The target is a phenol hydroxylase subunit from Moraxellaceae.

Target sequence: MQLNKYIRVTGGIDDRFVEFDFAIGDPTLFVELVLPKEAFEAFCKNNQVIHMTKEQEQINDALEDKWRYGIEPTIVRQALKE

Starting antibody Fv, with heavy (HC) and light (LC) chains each numbered sequentially: VH: QVQLVQSGAEVKKPGSSVKVSCKASGGTFSRYQTSWVRQAPGQGLEWMGWIMLILGMENYAQKFQGRVIITADESSNTAYMELNSLKSEDTAVYYCAKGDFWRSPASPESSGYGMEIWGQGTMVTVSS VL: DIVLTQTPLSLPVSLGDQASISCRSSQSLPEISPLISIHWYLQKPGQSPKLLIYKTSNRASGVPDRFSGSGSGTDFTLKISRVEAEDLGVYFCSQSSATLPITFGAGTKLELK

In silico complex, binder last:
């Protein structure tokens, strides 16, 4: 079974480096990577990546807020029900 | 729970090559960054390179670029480090070490653990 | 390349002393990438290194709370509140990320007076 590979660009240093999250199958389990720009572009092509949707990004951010502050935002509650 | 077991000590002549193995047991191999670190007698730790199979990527310290080849075989849960054109200053203990950089939002501060699991080390002696 | 300078290189102590070890990076780590972290390792005689502190201040599993780490920018510190015999050995700081090159400090030998 081939799992989807997700990315979320989170930053960069001018045009030299790209900082991003990378996940396989489950957008909530990811590694934080930094690559030179050309290597990032090759990585994305070779892995046939899918950018995380805004909903996936919001779920990750809300889950981290719950862990960090003890808050259970409405979007996290809805995602757990789905 | 993951343990790393390395191949045995080796004595080599200058100009030859050595290939050290590092077998992971008790866990999954593919998500970890596997680093090779050496320590010459009485000296500190020197990072040589890493491989991360699930990313299809490797990185080497500039000092070793062109002399070191790091590979891994997922089916056997074994990583390898090959050092070519050996010199007497390559006499050292060679360690493999694994780091887990994967995280979840439910534990955002637990990722990036550094090299949490280390092999027992492999002594490589280069002498005439 | 990021150079890590540890001070002191040798730290003689009596058991029960407080110990403090410094690690200074040649460049401010967030200026390179916020994904770079400082870790601390202890290597006891005849053993492999063991992870002690990760991401500046987090204790690895099984590490007693007498060990603490702190710092930011270029200056990082490992402290031991009360040294025990099992704490003797060589301490290394390291900087790493998932993808960039890794470096180590030269080490600090914690030894009995």
């Amino acid at each position: 079974m081939q799992l989807n590979k997700y990315i979320r660009v989170t930053g960069g240093i001018d045009d030299r480096f790209v900082e991003f999250d990378f996940a396989i199958g489950d957008p909530t389990l990811f590694v934080e990577l930094v690559l030179p720009k050309e290597a990032f572009e090759a990585f994305c092509k070779n892995n046939q990546v899918i950018h995380m949707t805004k909903e996936q990004e919001q779920i990750n951010d809300a889950l981290e807020d719950k862990w960090r502050y003890g808050i259970e935002p409405t979007i996290v509650r809805q995602a757990l029900k789905e | 729970q993951v343990q790393l077991v390395q191949s045995g000590a080796e004595v080599k002549k200058p100009g030859s090559s050595v290939k050290v193995s590092c077998k992971a047991s008790g866990g999954t191999f593919s998500r970890y960054q596997t680093s090779w670190v050496r320590q010459a007698p009485g000296q500190g730790l020197e990072w040589m390179g890493w491989i991360m199979l699930i990313l299809g990527m490797e990185n080497y310290a500039q000092k070793f670029q062109g002399r070191v080849i790091i590979t891994a075989d997922e089916s056997s849960n074994t990583a390898y480090m090959e050092l070519n054109s050996l010199k007497s200053e390559d006499t050292a203990v060679y360690y493999c070490a694994k780091g887990d950089f994967w995280r979840s939002p439910a534990s955002p501060e637990s990722s990036g653990y550094g090299m949490e699991i280390w092999g027992q080390g492999t002594m490589v002696t280069v002498s005439s | 390349d990021i150079v890590l300078t540890q001070t002191p290189l040798s730290l003689p102590v009596s058991l029960g002393d407080q110990a403090s070890i410094s690690c200074r990076s040649s460049q401010s780590l967030p200026e390179i990438s916020p994904l770079i972290s400082i870790h601390w390792y202890l290597q006891k005689p005849g053993q492999s290194p063991k992870l002690l502190i990760y991401k500046t201040s987090n204790r690895a599993s099984g590490v007693p709370d007498r060990f603490s780490g702190s710092g930011s920018g270029t200056d990082f510190t490992l402290k031991i509140s009360r040294v025990e015999a099992e704490d003797l050995g060589v301490y290394f700081c390291s900087q790493s990320s998932a993808t960039l090159p890794i470096t180590f400090g030269a080490g600090t030998k914690l030894e009995l007076k």

Every structure and binding outcome described here is computed rather than measured.

## Mutant 1: CDR-H3 and CDR-L1

In HC F101->Y/LC L35->K, the original phenylalanine grazes target F30 and V31, and the leucine packs against target E19, E32, L33 and V34. Predicted verdict: an equivalent binder, so the parent sequence stays. The tyrosine remains peripheral, and the lysine loses only target L33. Nearby glutamates may make its positive charge tolerable.

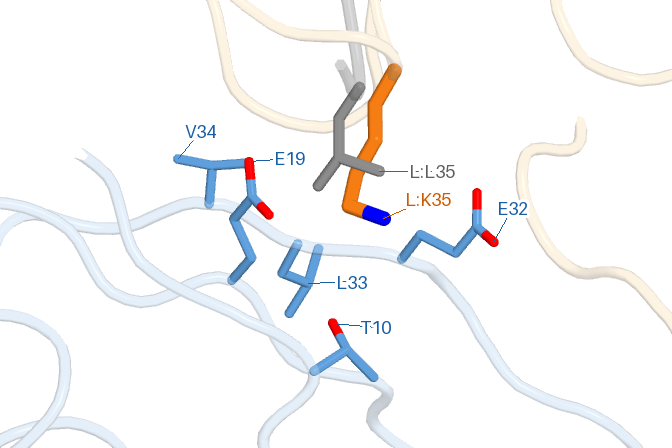
LC L35->K near target E19, E32, L33 and V34, with the old side chain gray, the new one orange and target residues blue. Throughout, dashed lines are the polar contacts of just the one model drawn; some don't hold up in repeat predictions, and the text doesn't count them.

## Mutant 2: CDR-H3

HC P105->A/A106->T replaces a proline lying against target T28, F30, N60, L63 and E64, and an alanine skimming target W67. The pair is expected to leave the binder about as potent as the parent sequence, and is not kept. HC A105 gains a backbone hydrogen bond with target T28 but loses F30 and E64, while HC T106 meets target L63. Gains and losses may cancel.

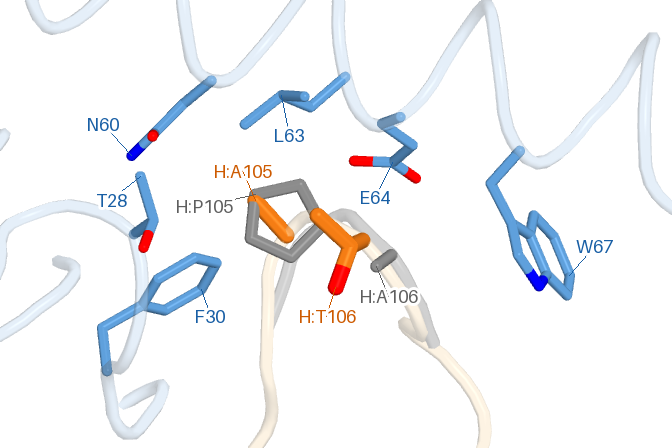
HC P105->A/A106->T with target T28, F30, N60, L63, E64 and W67.

## Mutant 3: CDR-H3

HC S104->Q/P108->Y changes a serine at the fringe of target T28 and L29, and a proline resting on target W67. The mutant shows poorer predicted binding and is dropped. The glutamine reaches target L29, but the tyrosine only brushes W67. HC E109, L55 and W102 also lose target W67, F43 and F22 respectively, suggesting that the loop sits less snugly.

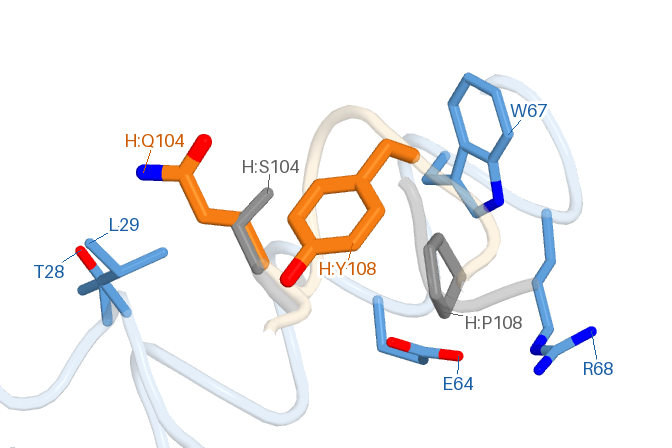
HC S104->Q/P108->Y with target T28, L29 and W67.

## Mutant 4: CDR-H1 and CDR-L3

Consider HC R31->P/LC L100->N, where the arginine hardly reaches target L29 and the leucine leans on target V34. Modelled binding is about the same, and the parent sequence stands. Neither replacement holds a steady contact, so both original contacts seem dispensable.

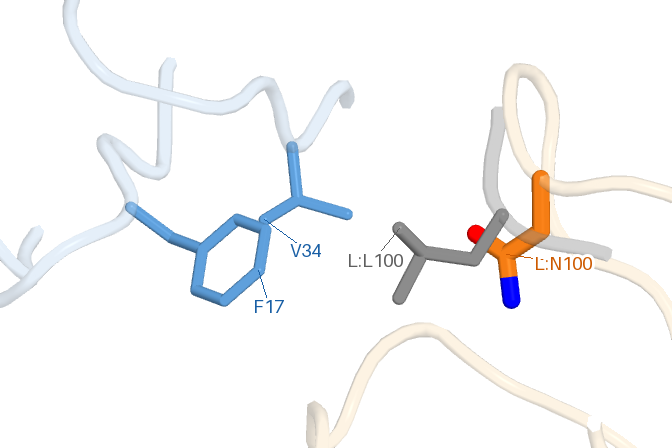
LC L100->N with target F17 and V34.

## Mutant 5: CDR-H3

HC P105->A alone removes the proline that touches target T28, F30, N60, L63 and E64. This mutant is predicted to outbind the parent sequence and takes its place. The alanine retains target T28, N60 and L63 and again forms the backbone hydrogen bond with T28, while HC A106 settles onto target L63. Unlike proline, alanine has a backbone NH to donate and lets the loop relax, which may explain the gain. The threonine in mutant 2 apparently offsets that benefit.

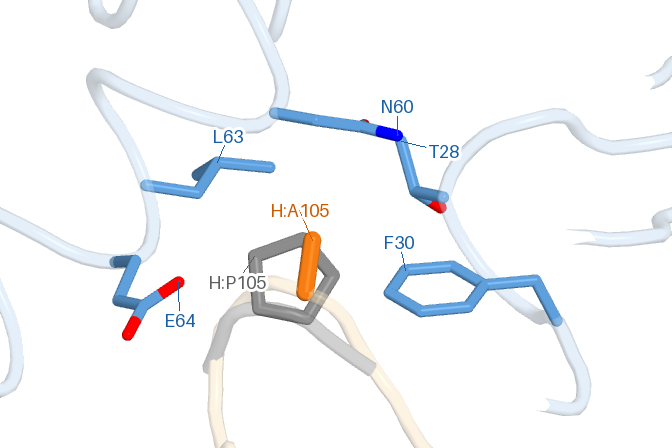
HC P105->A with target T28, F30, N60, L63 and E64.

## Mutant 6: CDR-H3 and CDR-L1

HC W102->N/LC P34->F alters a tryptophan nestled among target F22, I24, L29, F30 and V31, and a proline against target E19. According to the structural model, binding falls sharply, and both mutations are discarded. The mutant cannot be placed reliably on the target. Losing a large ring from a hydrophobic patch is a plausible cause, though the LC mutation may contribute.

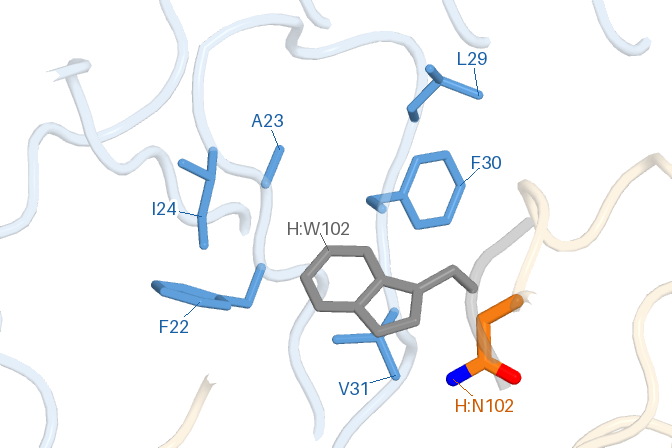
HC W102->N laid onto the earlier design's pose, with target F22, I24, L29, F30 and V31.

## Mutant 7: CDR-H2

HC L55->W enlarges a leucine that contacts target F22, L33 and F43. Predicted verdict: a severely impaired binder, which is set aside. The tryptophan keeps target F22 but trades L33 and F43 for I24 and V31. HC W102 loses target F22, and HC M57 loses target L35. The ring is probably too large for the leucine's niche and intrudes on the space of HC W102.

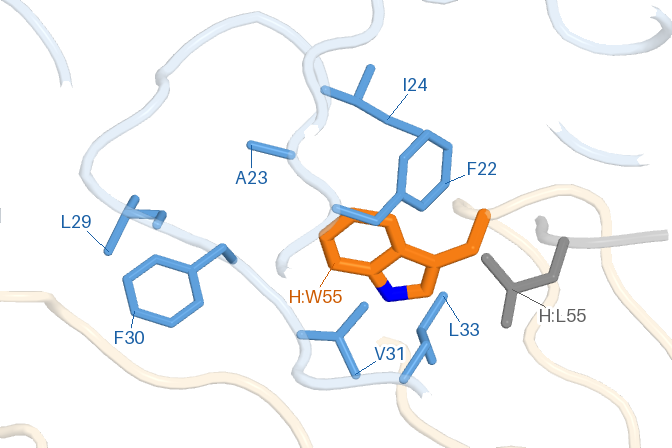
HC L55->W with target F22, I24, V31 and L33.

## Mutant 8: CDR-H2 and CDR-H3

In HC M57->L/D100->N, the methionine lies on target L35 and F43, and the aspartate has no lasting target contact. The pair is expected to make the binder more potent, and it enters the parent sequence. The leucine keeps only target F43 and the asparagine stays off the target, so the contacts do not explain the gain. Lower flexibility or the loss of a negative charge could help, but neither mutation is tested alone.

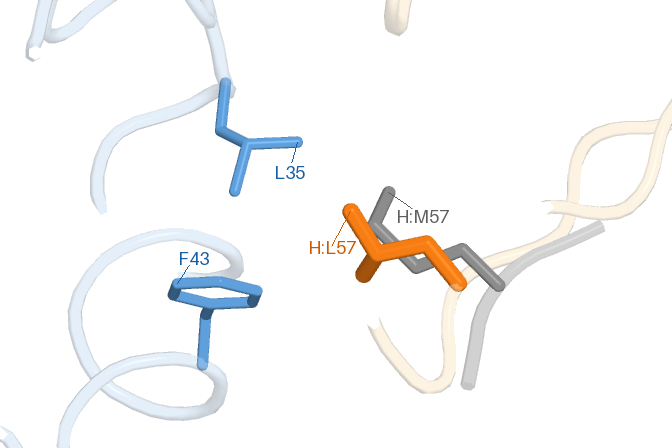
HC M57->L with target L35 and F43.

## Mutant 9: CDR-H2 and CDR-H3

HC L57->F/A105->K replaces the leucine on target F43 and the alanine that hydrogen-bonds to target T28 and touches N60 and L63. The mutant shows much poorer predicted binding and is not retained. The phenylalanine contacts target L35 and F43, and LC L100 picks up target F17. The lysine forms a salt bridge with target D26 but gives up the alanine's contacts, and HC A106 leaves target L63. A long side chain may dislodge this stretch of loop, although the phenylalanine could share responsibility.

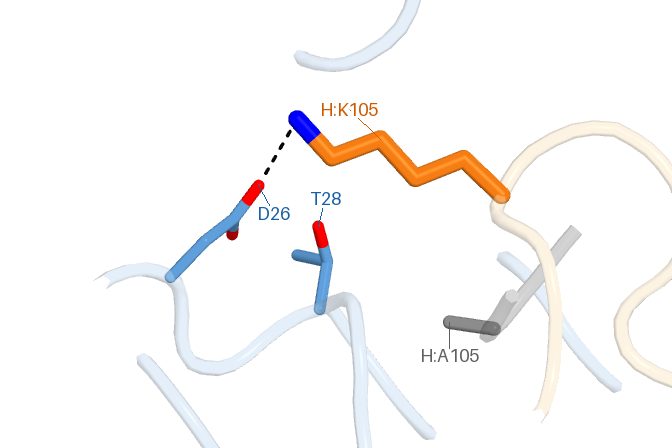
HC A105->K with target D26 and T28, the old binder laid onto the new pose.

## Mutant 10: CDR-L1 and CDR-L3

Consider LC E31->Q/T99->S. The glutamate grazes target I13, while the threonine touches target L33 and L35 and hydrogen-bonds to the backbone of V34. Modelled binding improves, making this the parent sequence. The glutamine remains peripheral, and the serine loses target L35 but preserves the rest. The backbone of HC L55 also gains a hydrogen bond to target N47. The interface may be settling slightly differently, though neither mutation can be credited alone.

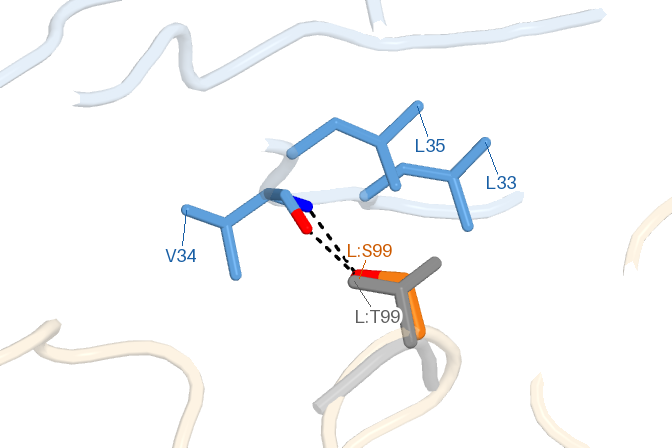
LC T99->S with target L33, V34 and L35.

## Mutant 11: CDR-H2

HC L55->V/L57->V shortens two leucines. The first now touches target F22, V31, L33 and F43 and bonds to N47, and the second touches F43. The mutant is predicted to underperform the parent sequence and is dropped. Both valines reach target F43, but HC V55 loses target V31, L33 and N47, and LC L35 loses target V34. Valine probably underfills the niche that tryptophan seems to overfill.

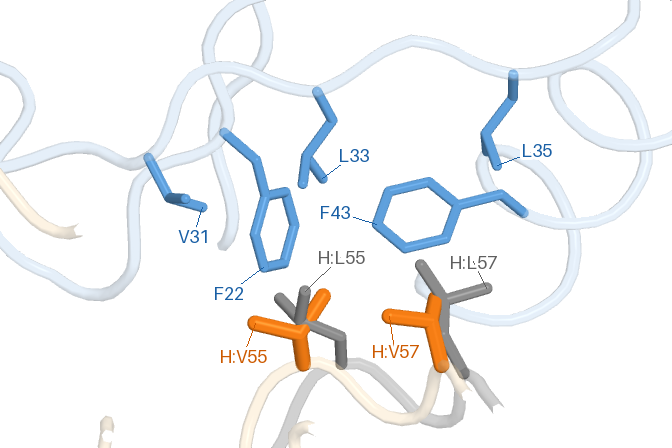
HC L55->V/L57->V with target F22, V31, L33 and F43.

## Mutant 12: CDR-L2

LC T56->V changes a residue with no stable target contact. According to the structural model, binding is essentially unaffected, and the threonine stays. The similarly sized valine also lies away from the target, which likely explains the result.

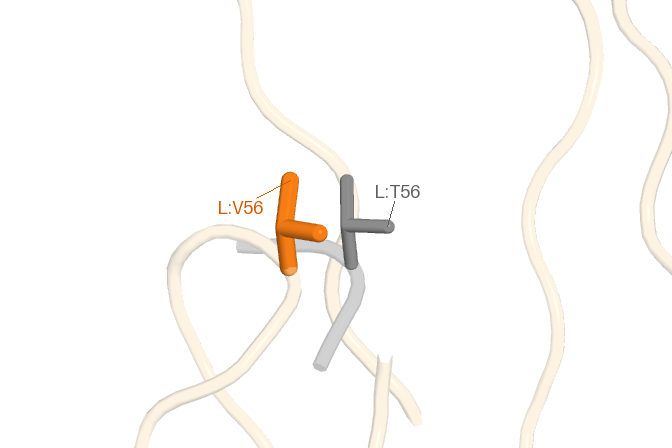
LC T56->V, with no target residue near enough to draw.

## Mutant 13: CDR-L3

LC A98->Y enlarges an alanine that skims target V31, E32 and L33. Predicted verdict: a greatly impaired binder, not carried forward. The tyrosine touches those residues just as lightly. HC F101, HC W102 and LC S99 gain packing on target V31, L29 and V34 respectively, while HC L55 loses its bond to target N47. These shifts hardly explain so large a drop, but the ring may crowd neighbouring loops.

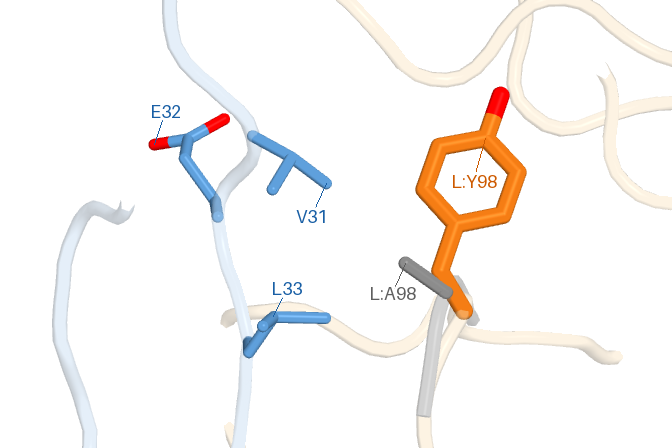
LC A98->Y with target V31, E32 and L33.

## Mutant 14: CDR-H3 and CDR-L2

HC F101->I/LC T56->V replaces the phenylalanine bordering target F30 and V31, and the threonine away from the interface. The pair is expected to make the binder less potent, so the parent sequence remains. The isoleucine packs on target V31, HC W102 gains target L29, and LC L35 gains target E19. However, HC W102 loses target F22 and HC L55 loses its bond to target N47. Since LC T56->V alone is neutral and again makes no contact, the isoleucine is the likely cause.

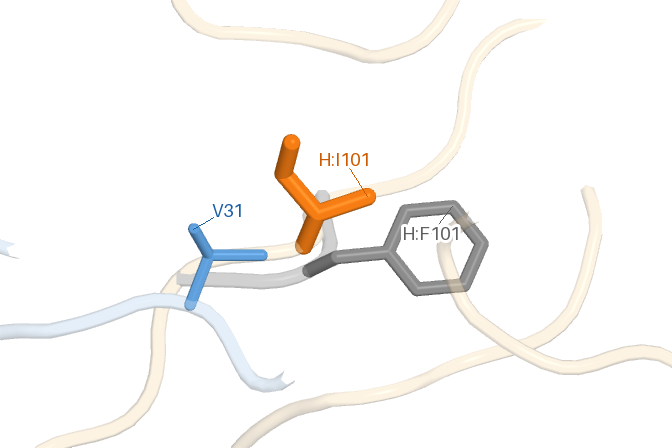
HC F101->I with target V31.

## Mutant 15: CDR-H3 and CDR-L1

HC F101->N/LC L35->M changes the same phenylalanine and a leucine now lying on target E32, L33 and V34. The mutant shows poorer predicted binding and is not kept. The asparagine remains peripheral, while the methionine trades target V34 for E19. The effects cannot be separated, but the results with tyrosine, isoleucine and asparagine suggest that an aromatic ring at HC 101 supports the loop.

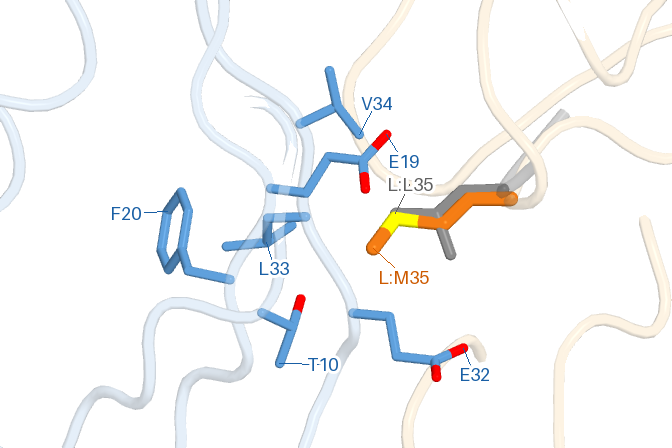
LC L35->M with target E19, E32, L33 and V34.

## The final design

The best design is mutant 10, carrying HC M57->L/D100->N/P105->A and LC E31->Q/T99->S. Its interface is confidently modelled, and it is predicted to bind far better than the starting antibody.

Final sequence: VH: QVQLVQSGAEVKKPGSSVKVSCKASGGTFSRYQTSWVRQAPGQGLEWMGWIMLILGLENYAQKFQGRVIITADESSNTAYMELNSLKSEDTAVYYCAKGNFWRSAASPESSGYGMEIWGQGTMVTVSS VL: DIVLTQTPLSLPVSLGDQASISCRSSQSLPQISPLISIHWYLQKPGQSPKLLIYKTSNRASGVPDRFSGSGSGTDFTLKISRVEAEDLGVYFCSQSSASLPITFGAGTKLELK

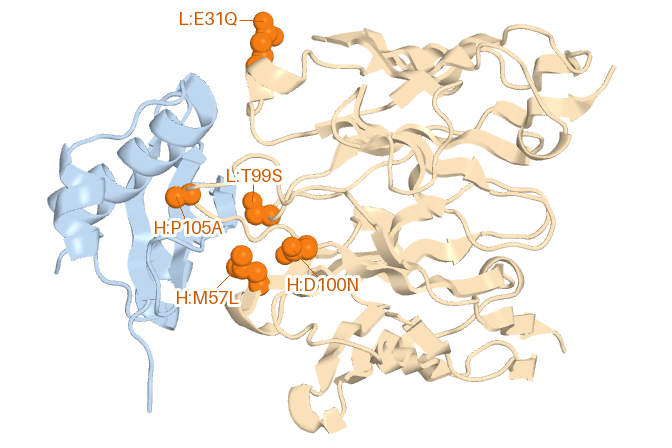
The final complex, with the target pale blue, the binder pale orange and side chains that differ from the start as orange spheres.

The predictions favor hydrophobic side chains of the right size over target F22, I24, F30, V31, L33 and F43: tryptophan at HC 102 and leucine at HC 55 and 57. They favor alanine at HC 105 and 106, against target T28 and L63, with HC P108 and E109 kept on target W67.

Polar contacts complete the modelled interface. HC R103, never mutated here, forms salt bridges with target E32 and E64 and a backbone hydrogen bond with F30. LC S33 bonds to target E19, and the small hydroxyl-bearing LC S99 to the backbone of target V34.

The predictions argue against large rings at HC 55 and LC 98 and against losing the ring at HC 101. Less certainly, since the mutations come in pairs, they disfavor shrinking HC 55 or 102 and enlarging HC 105 or 108. Against this target, a close fit appears to matter more than extra bulk.